# Side-chain swaps in a minibinder against a bacterial ester cyclase

The target was a bacterial ester cyclase: MQDLLELNKAVVRRFNYEVLQDGNLDSFAEIMHPEFINRTAPPTADNGAQGMINTVKNVLHQAFPGLKVDILEQIAEGDLVSSRKTITGKHTGNLLGIPPTGLDIKIDVMDMVRLKDGQYLEHWGLNTIPLIIAQLKDAAERMAAEK

The starting minibinder was: MKRKEVKQQVKILGSNISFLLQYLEDPEEMREMLLADIENVKDDIKNSELSEEDKKEYEGNMDEMIKIVSEAEEFPDEVFKELMKIVEKVLDSI

Backbone model:
């Protein structure tokens, strides 16, 4: 017997591997509820589905082409799925004005998704992106100074 | 750089501005990273295949953003809204 919790976990795995990792826009369109809100997005940003895919494509994949997602743990209760995961890659593209350093990166992520009818309705996330930005900025400055 | 490639760089700039708002709090670090990103796009425009009239217009829009960022003491949501308004104006025109 497969229950709602396992179906919801499967949708979250699909988003992480097909959309976040692989950039599959068809999968994204199928997974996202029309009323989706990323509650972690800043007030001035598009906190809907378009804002989320723009971040994936224009920020993350721009800076870390070929990034890999690994889900380490998932738990589900009611209509919520929480995941502990990593995003790994190599800094070979520009990140927010930071020129490529060639360094390997690992972003630790804890997030939570509320699903409705098998689609993403709400998202909350905490992650180590601020640490990675600081590390890469410092590395890029040292590399520029050594040249 | 062709017009469509310049447009993509402006789209990336908009995404970067929104992303920075999520993850940076220090005004001087924010200023430094915003200026670097805006100036890169200005250089892309300058070195592009756009007409001289378009270059003057869009480089001017980047200069407006540089002025806002350079003069701001803090980076509240209103400053980000001003920046995004200029980005959207360029995207609608280009």
């Amino acid at each position: 017997m497969q229950d709602l919790l396992e179906l919801n976990k499967a949708v979250v795995r699909r988003f992480n591997y097909e959309v976040l990792q692989d950039g599959n826009l068809d999968s994204f369109a199928e997974i996202m509820h029309p009323e989706f809100i990323n509650r972690t997005a800043p007030p001035t940003a598009d906190n809907g589905a378009q804002g989320m895919i723009n971040t994936v494509k224009n920020v993350l994949h721009q800076a870390f082409p070929g990034l890999k997602v690994d889900i380490l743990e998932q738990i589900a209760e009611g209509d919520l799925v929480s995941s502990r995961k990593t995003i790994t890659g190599k800094h070979t593209g520009n990140l927010l004005g930071i020129p490529p350093t060639g360094l390997d990166i690992k972003i630790d992520v804890m997030d939570m998704v509320r699903l409705k009818d098998g689609q993403y309705l709400e998202h909350w996330g905490l992650n180590t992106i601020p640490l990675i930005i600081a590390q890469l900025k410092d590395a890029a400055e040292r590399m520029a100074a050594e040249k | 750089m062709k017009r469509k490639e310049v447009k993509q760089q402006v789209k990336i700039l908009g995404s970067n501005i929104s992303f920075l708002l999520q993850y940076l709090e220090d005004p001087e670090e924010m200023r430094e990273m915003l200026l670097a990103d805006i100036e890169n796009v200005k250089d892309d425009i300058k070195n592009s295949e756009l007409s001289e009239e378009d270059k003057k217009e869009y480089e001017g829009n980047m200069d407006e953003m540089i002025k806002i960022v350079s003069e701001a003491e803090e980076f509240p949501d209103e400053v980000f809204k001003e920046l995004m308004k200029i980005v959207e104006k360029v995207l609608d025109s280009i």

All structures and binding outcomes here were computed, not measured.

1. Relative to the starting sequence, D37T made the design a far better predicted binder. Asp37, on the binder's second helix, had rested against the target's Leu96 and Gly97, and threonine kept the contact with Leu96. No new partner appeared, so the gain may have come from removing a charge beside a greasy side chain. Aspartate is costly to pull away from water, whereas threonine is neutral, similar in size and carries a methyl group. This candidate became the parent sequence, the one on which the next swaps were made.

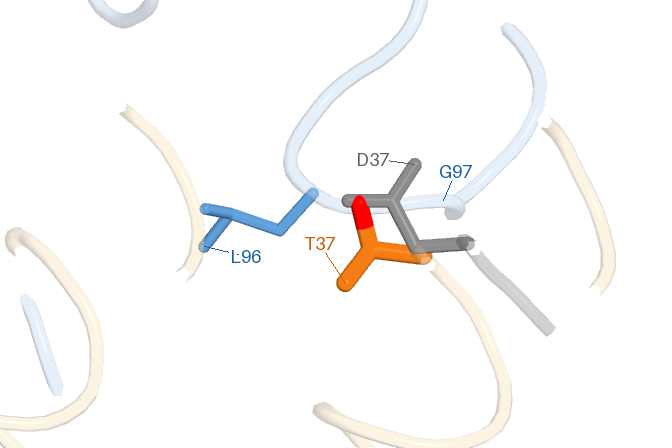
D37T beside target Leu96 and Gly97, with the old side chain in gray, the new one in orange and target residues in blue. Each close-up shows one of several predicted models, with close polar atoms joined by dashes; only those that persist from model to model count as bonds in the text.

2. Under M33L + N40D, the predicted affinity moved upward. Both swaps sat on the binder's second helix. Met33 had touched target Leu96, Ile98 and Ile133, while the branched leucine lay against Ile98 and Lys137. Binder Asn40 had only grazed target Asn94 and Gly97, and aspartate formed a hydrogen bond with Asn94. Either the less flexible hydrophobic side chain or the new bond could have helped, and this candidate alone could not separate them. Both swaps were carried forward.

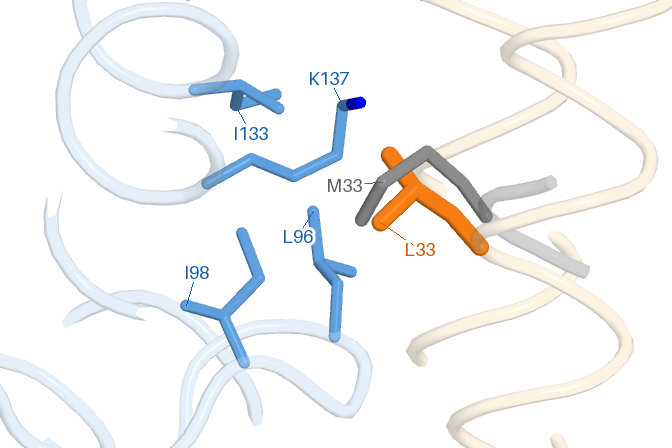
M33L with target Leu96, Ile98, Ile133 and Lys137.

3. When I12N + L33M was introduced, binding was predicted to weaken sharply. On the binder's first helix, Asn12 still touched target Asn58, as isoleucine had. The restored Met33 kept target Ile98 and traded Lys137 for Leu96. Nearby, binder Thr37 settled against target Leu96, and binder Asp40 lost its bond to target Asn94. Undoing the leucine may have cost something, as may asparagine's smaller nonpolar surface and weaker taste for helices, but the blame could not be divided. The parent sequence was kept.

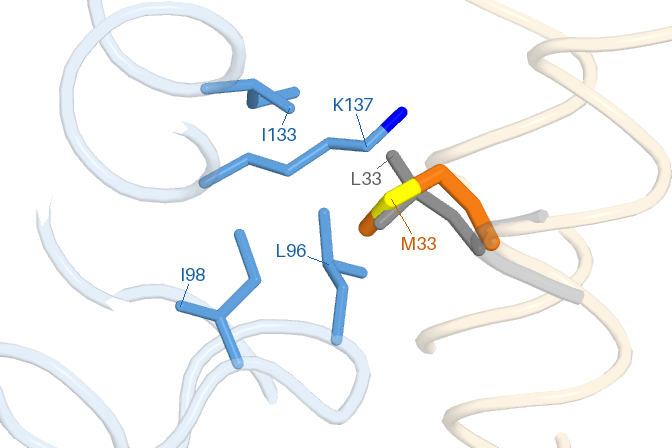
L33M with target Leu96, Ile98, Ile133 and Lys137.

4. Per the model, S15T + Y23Q probably impaired recognition of the target. On the binder's first helix, Thr15 preserved serine's hydrogen bond to target Asn58 and added a contact with Asn54. Farther along, binder Tyr23 had lain across target Ile129 and Pro130, while glutamine reached only Ile129. Aromatic rings stack well against proline, so losing the ring was a plausible cause, although threonine also fits helices imperfectly. Neither swap was retained.

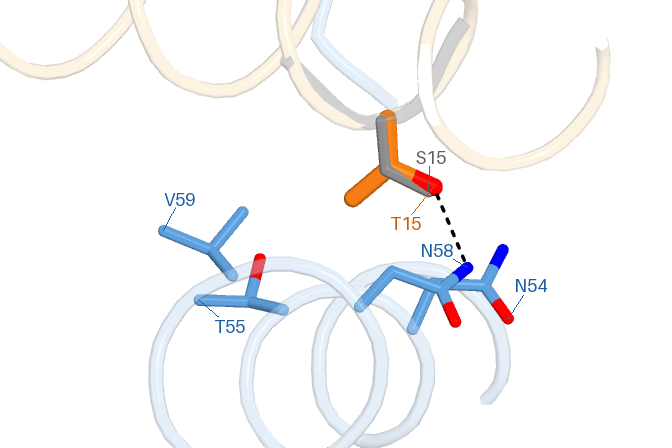
S15T with target Asn54, Thr55, Asn58 and Val59.

5. T37W was predicted to come out far behind the parent sequence. In the parent, binder Thr37 only brushed the target loop at Leu96 and Gly97. With tryptophan there, the binder could not be placed reliably on the target, so no new contacts could be read. A reasonable inference was that the second helix ran too close to this loop to admit a large double ring. A lightly touching side chain need not have empty space around it. The swap was dropped.

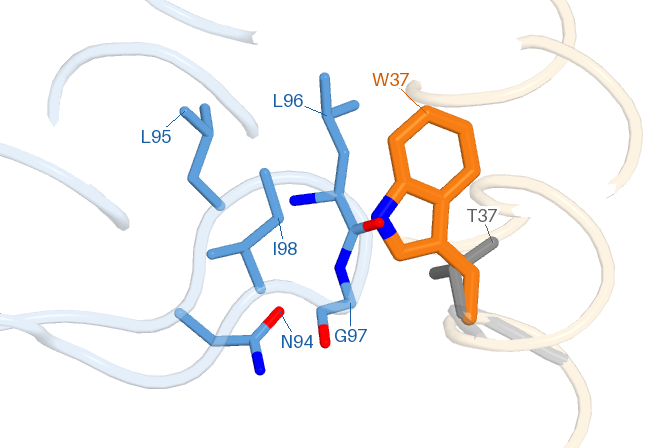
T37W laid onto the parent's pose, with target Asn94, Leu95, Leu96, Gly97 and Ile98.

6. Relative to the parent sequence, Y23W + K81Y made the design a poorer predicted binder. At binder position 23, tryptophan left tyrosine's partners, target Ile129 and Pro130, and lay against Thr40 and Asn127 instead. On the binder's fourth helix, Lys81 had skimmed target Thr44, and tyrosine found no lasting contact. As with Y23Q, the contact with target Pro130 disappeared in a losing candidate. That suggested tyrosine's particular fit mattered, though neither replacement was tried alone. The parent sequence stayed.

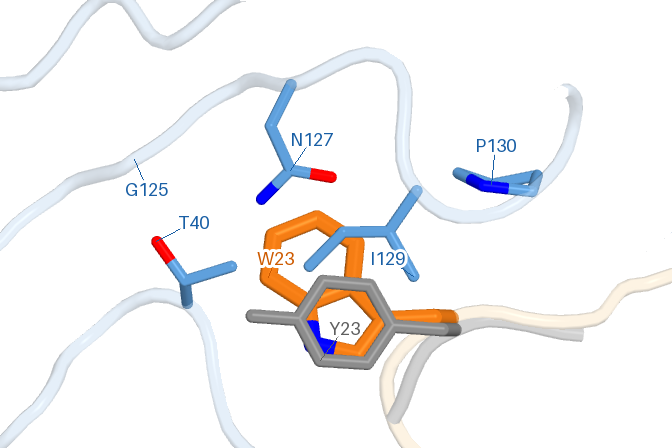
Y23W with target Thr40, Asn127, Ile129 and Pro130.

7. Under D40N, the computed affinity hardly moved. Returning binder position 40 to asparagine gave up the hydrogen bond to target Asn94 and left only a faint touch on Asn94 and Gly97. That bond was apparently worth little, perhaps because water could satisfy these polar groups about as well. The reversal also pointed to M33L as the main source of the gain in the second candidate. Asp40 remained in the parent sequence.

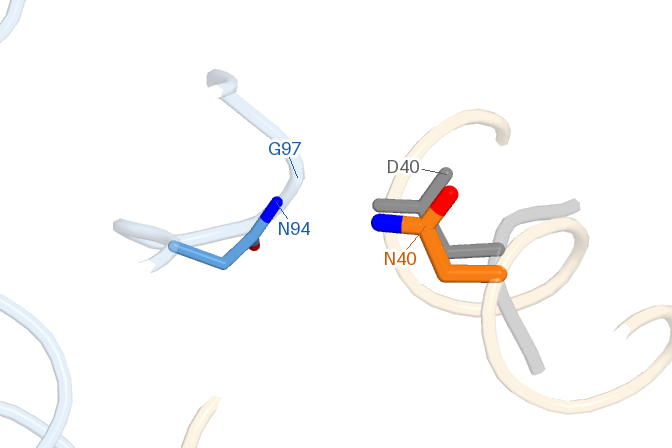
D40N with target Asn94 and Gly97.

8. When N16Q was introduced, binding was predicted to weaken. Asn16, on the binder's first helix, rested against target Leu96, and so did glutamine, which carries the same amide on a chain one carbon longer. The contacts did not explain the loss. The extra length may have been awkward to accommodate, and the parent sequence kept its asparagine.

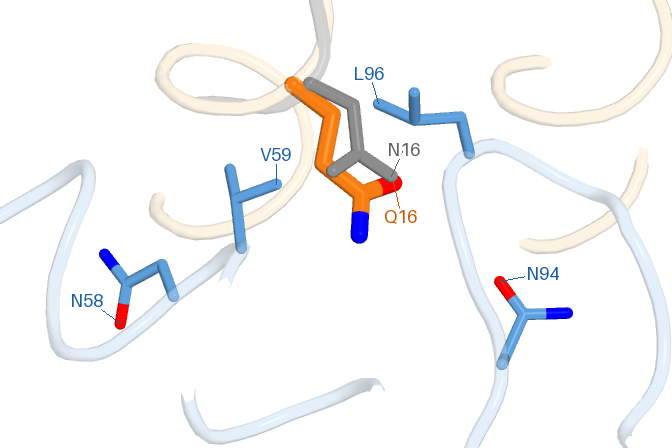
N16Q with target Asn58, Val59, Asn94 and Leu96.

9. Per the model, L21A + L33P probably impaired recognition severely. Leu21, on the binder's first helix, had covered target Pro42, Thr44 and Ala45, while alanine scarcely reached Pro42 and Ala45. Binder Pro33 lost leucine's contacts with target Ile98 and Lys137 and only grazed Leu96. Binder Ala36 also came off target Gly97, and binder Asp40 lost its bond to target Asn94. Proline cannot donate a backbone hydrogen bond, so it may have distorted the second helix, on top of any cost from the trimmed Leu21. Both swaps were discarded.

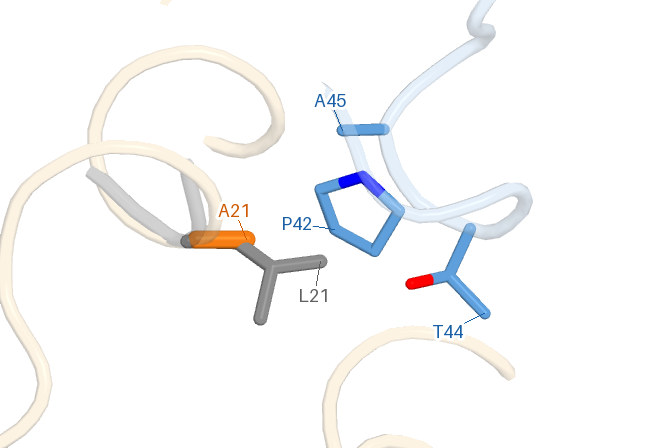
L21A with target Pro42, Thr44 and Ala45.

10. E32Y was expected to come out about level with the parent sequence. Glu32, on the binder's second helix, formed a salt bridge with target Lys137 but also sat near the like charge of Glu141. Tyrosine stayed against Lys137 and hydrogen-bonded to Glu141, while binder Leu33 lost its own contact with Lys137. Giving up an attraction and relieving a repulsion seemed roughly to cancel, and the parent sequence kept Glu32.

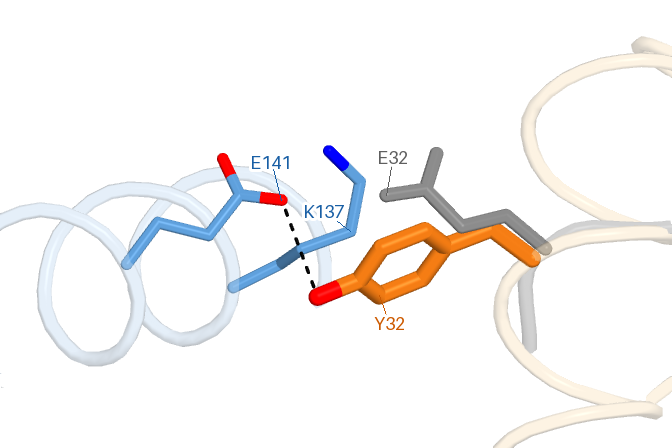
E32Y with target Lys137 and Glu141.

11. Relative to the parent sequence, T37F made the design a far poorer predicted binder. Binder Thr37 had sat lightly against target Leu96 and Gly97, and phenylalanine, like tryptophan before it, yielded no trustworthy bound arrangement. Both aromatics had been tried alone, which strengthened the inference that space was limited here. Greater hydrophobicity apparently could not make up for bulk, and Thr37 stayed.

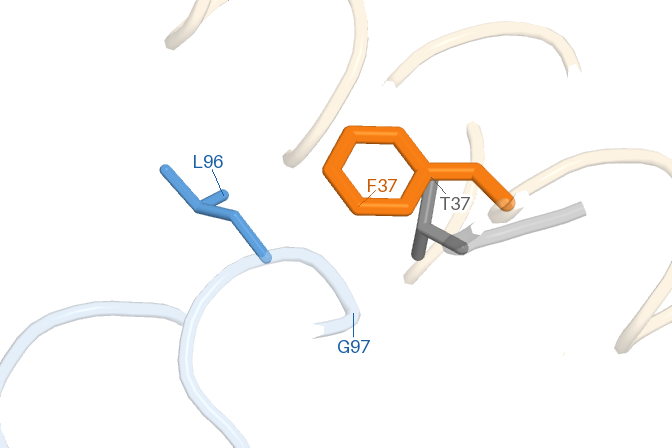
T37F with target Leu96 and Gly97.

12. Under L21E + M84N, the modelled affinity moved upward. Binder Glu21 kept leucine's contacts with target Pro42 and Thr44, let go of Ala45, and hydrogen-bonded to the backbone and side chain of Thr44. On the binder's fourth helix, Met84 had made no consistent contact, whereas asparagine also bonded to that threonine's backbone and side chain. Elsewhere, binder Gln8 gained a bond to target Asn58, binder Phe19 reached target Leu60, and binder Gln22 exchanged a contact with target Ala41 for a bond to the backbone of Thr40. Loops often leave backbone groups free to pair, which may be why polar partners suited this one. Neither swap was isolated, and both entered the parent sequence.

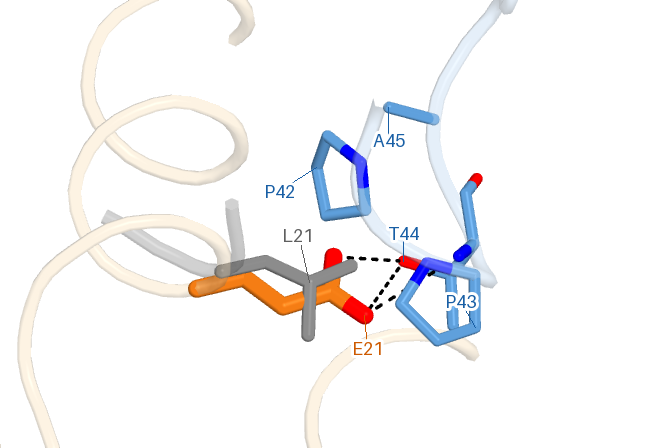
L21E with target Pro42, Pro43, Thr44 and Ala45.

13. When I12S + F19N was introduced, binding was predicted to weaken greatly. Phe19, on the binder's first helix, had nestled among target Thr55, Val59, Leu60, Leu96 and Ile129. Asparagine hydrogen-bonded to Thr55 and still touched Val59 and Leu96, but no longer reached Leu60 or Ile129. Binder Ser12 retained only a trace of isoleucine's contact with target Asn58. Binder Gln8 also lost its bond to Asn58, and binder Glu21 loosened its hold on target Thr44. Putting a small polar group in a mostly hydrophobic pocket was a likely cause, though I12S may have contributed. The parent sequence was unchanged.

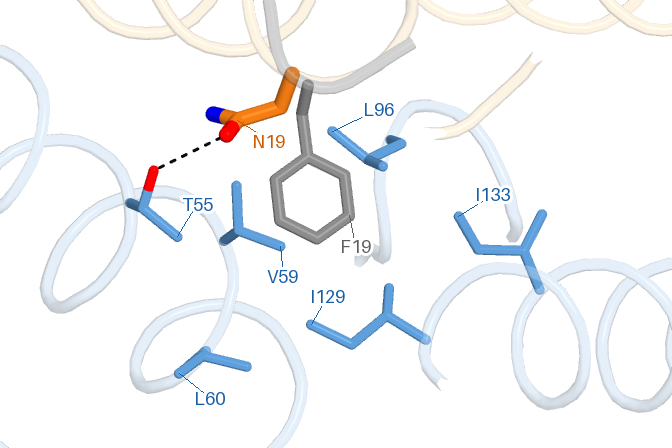
F19N with target Thr55, Val59, Leu60, Leu96 and Ile129.

14. Per the model, L20A probably left recognition of the target intact. Leu20, on the binder's first helix, touched target Leu96, and the much smaller alanine did too. Binder Glu29 also picked up a contact with target Lys137. Leucine's extra carbons therefore seemed to add little, or their loss was offset by that new contact. With no clear gain, the parent sequence kept Leu20.

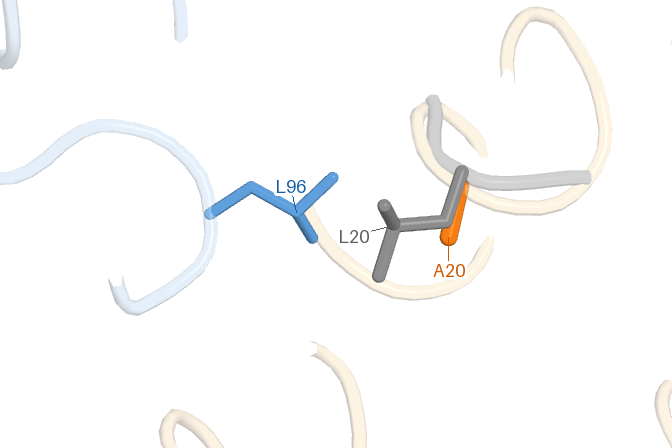
L20A with target Leu96.

15. F19W + L33D was predicted to finish far behind the parent sequence. Binder Trp19 touched the same target residues as phenylalanine had: Thr55, Val59, Leu60, Leu96 and Ile129. Binder Asp33 formed a salt bridge with target Lys137 but gave up leucine's contact with Ile98. Binder Leu24, Glu32 and Ala36 also lost their packing against target Ile133, Lys137 and Gly97, respectively. A charge may have been unwelcome on this hydrophobic patch, or the larger ring may have pushed neighbouring surfaces apart. The candidate could not distinguish these, and neither swap was kept.

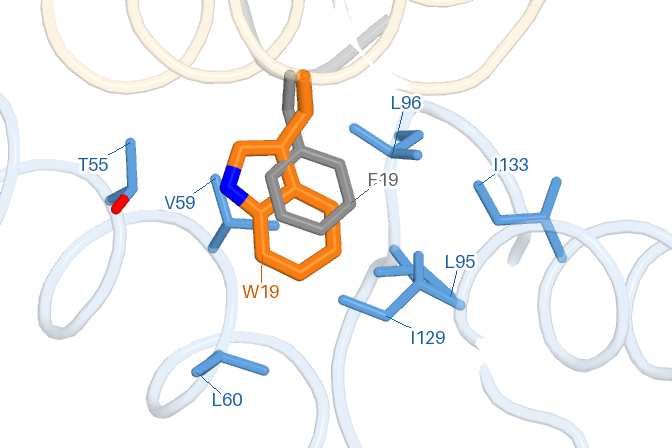
F19W with target Thr55, Val59, Leu60, Leu96 and Ile129.

The best design overall was the twelfth candidate, which carried L21E + M33L + D37T + N40D + M84N. Its interface was modelled with confidence, and it was predicted to bind far better than the starting minibinder.

Its sequence was: MKRKEVKQQVKILGSNISFLEQYLEDPEEMRELLLATIEDVKDDIKNSELSEEDKKEYEGNMDEMIKIVSEAEEFPDEVFKELNKIVEKVLDSI

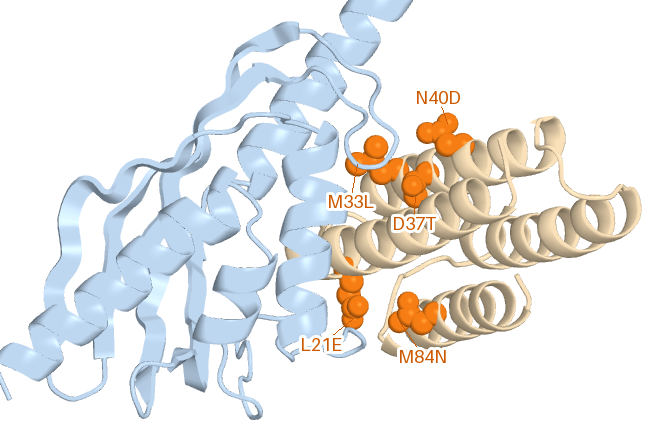
The whole final complex, with the target in pale blue, the binder in pale orange and the side chains that differ from the start as orange spheres.

On the binder's first helix, the predictions favored Phe19 in the pocket lined by target Val59, Leu60, Leu96 and Ile129, and Tyr23 against target Asn127, Ile129 and Pro130. Every candidate that replaced either ring, whether with an amide or with tryptophan, fell behind, although each carried a second swap. Binder Gln8, Ile12 and Ser15 gathered around target Asn58, and asparagine was preferred to glutamine at binder position 16.

On the second helix, the clearest preference was for compact, uncharged threonine at binder position 37, facing target Leu96 and Gly97. Leucine was favored at binder position 33, against target Ile98 and Lys137. The target loop around Thr44 suited hydrogen-bonding partners, supplied together by binder Glu21 and Asn84, with binder Asp77, Phe80 and Lys81 packed alongside.

Binder positions 20, 32 and 40 were more forgiving, accepting alanine, tyrosine and asparagine, respectively, with little predicted change. The predictions argued most directly against aspartate or a bulky aromatic at position 37 and, from paired swaps, against a small polar residue at 19 and proline or aspartate at 33. In those pairs, a new hydrogen bond or salt bridge did not rescue a candidate that had lost hydrophobic packing.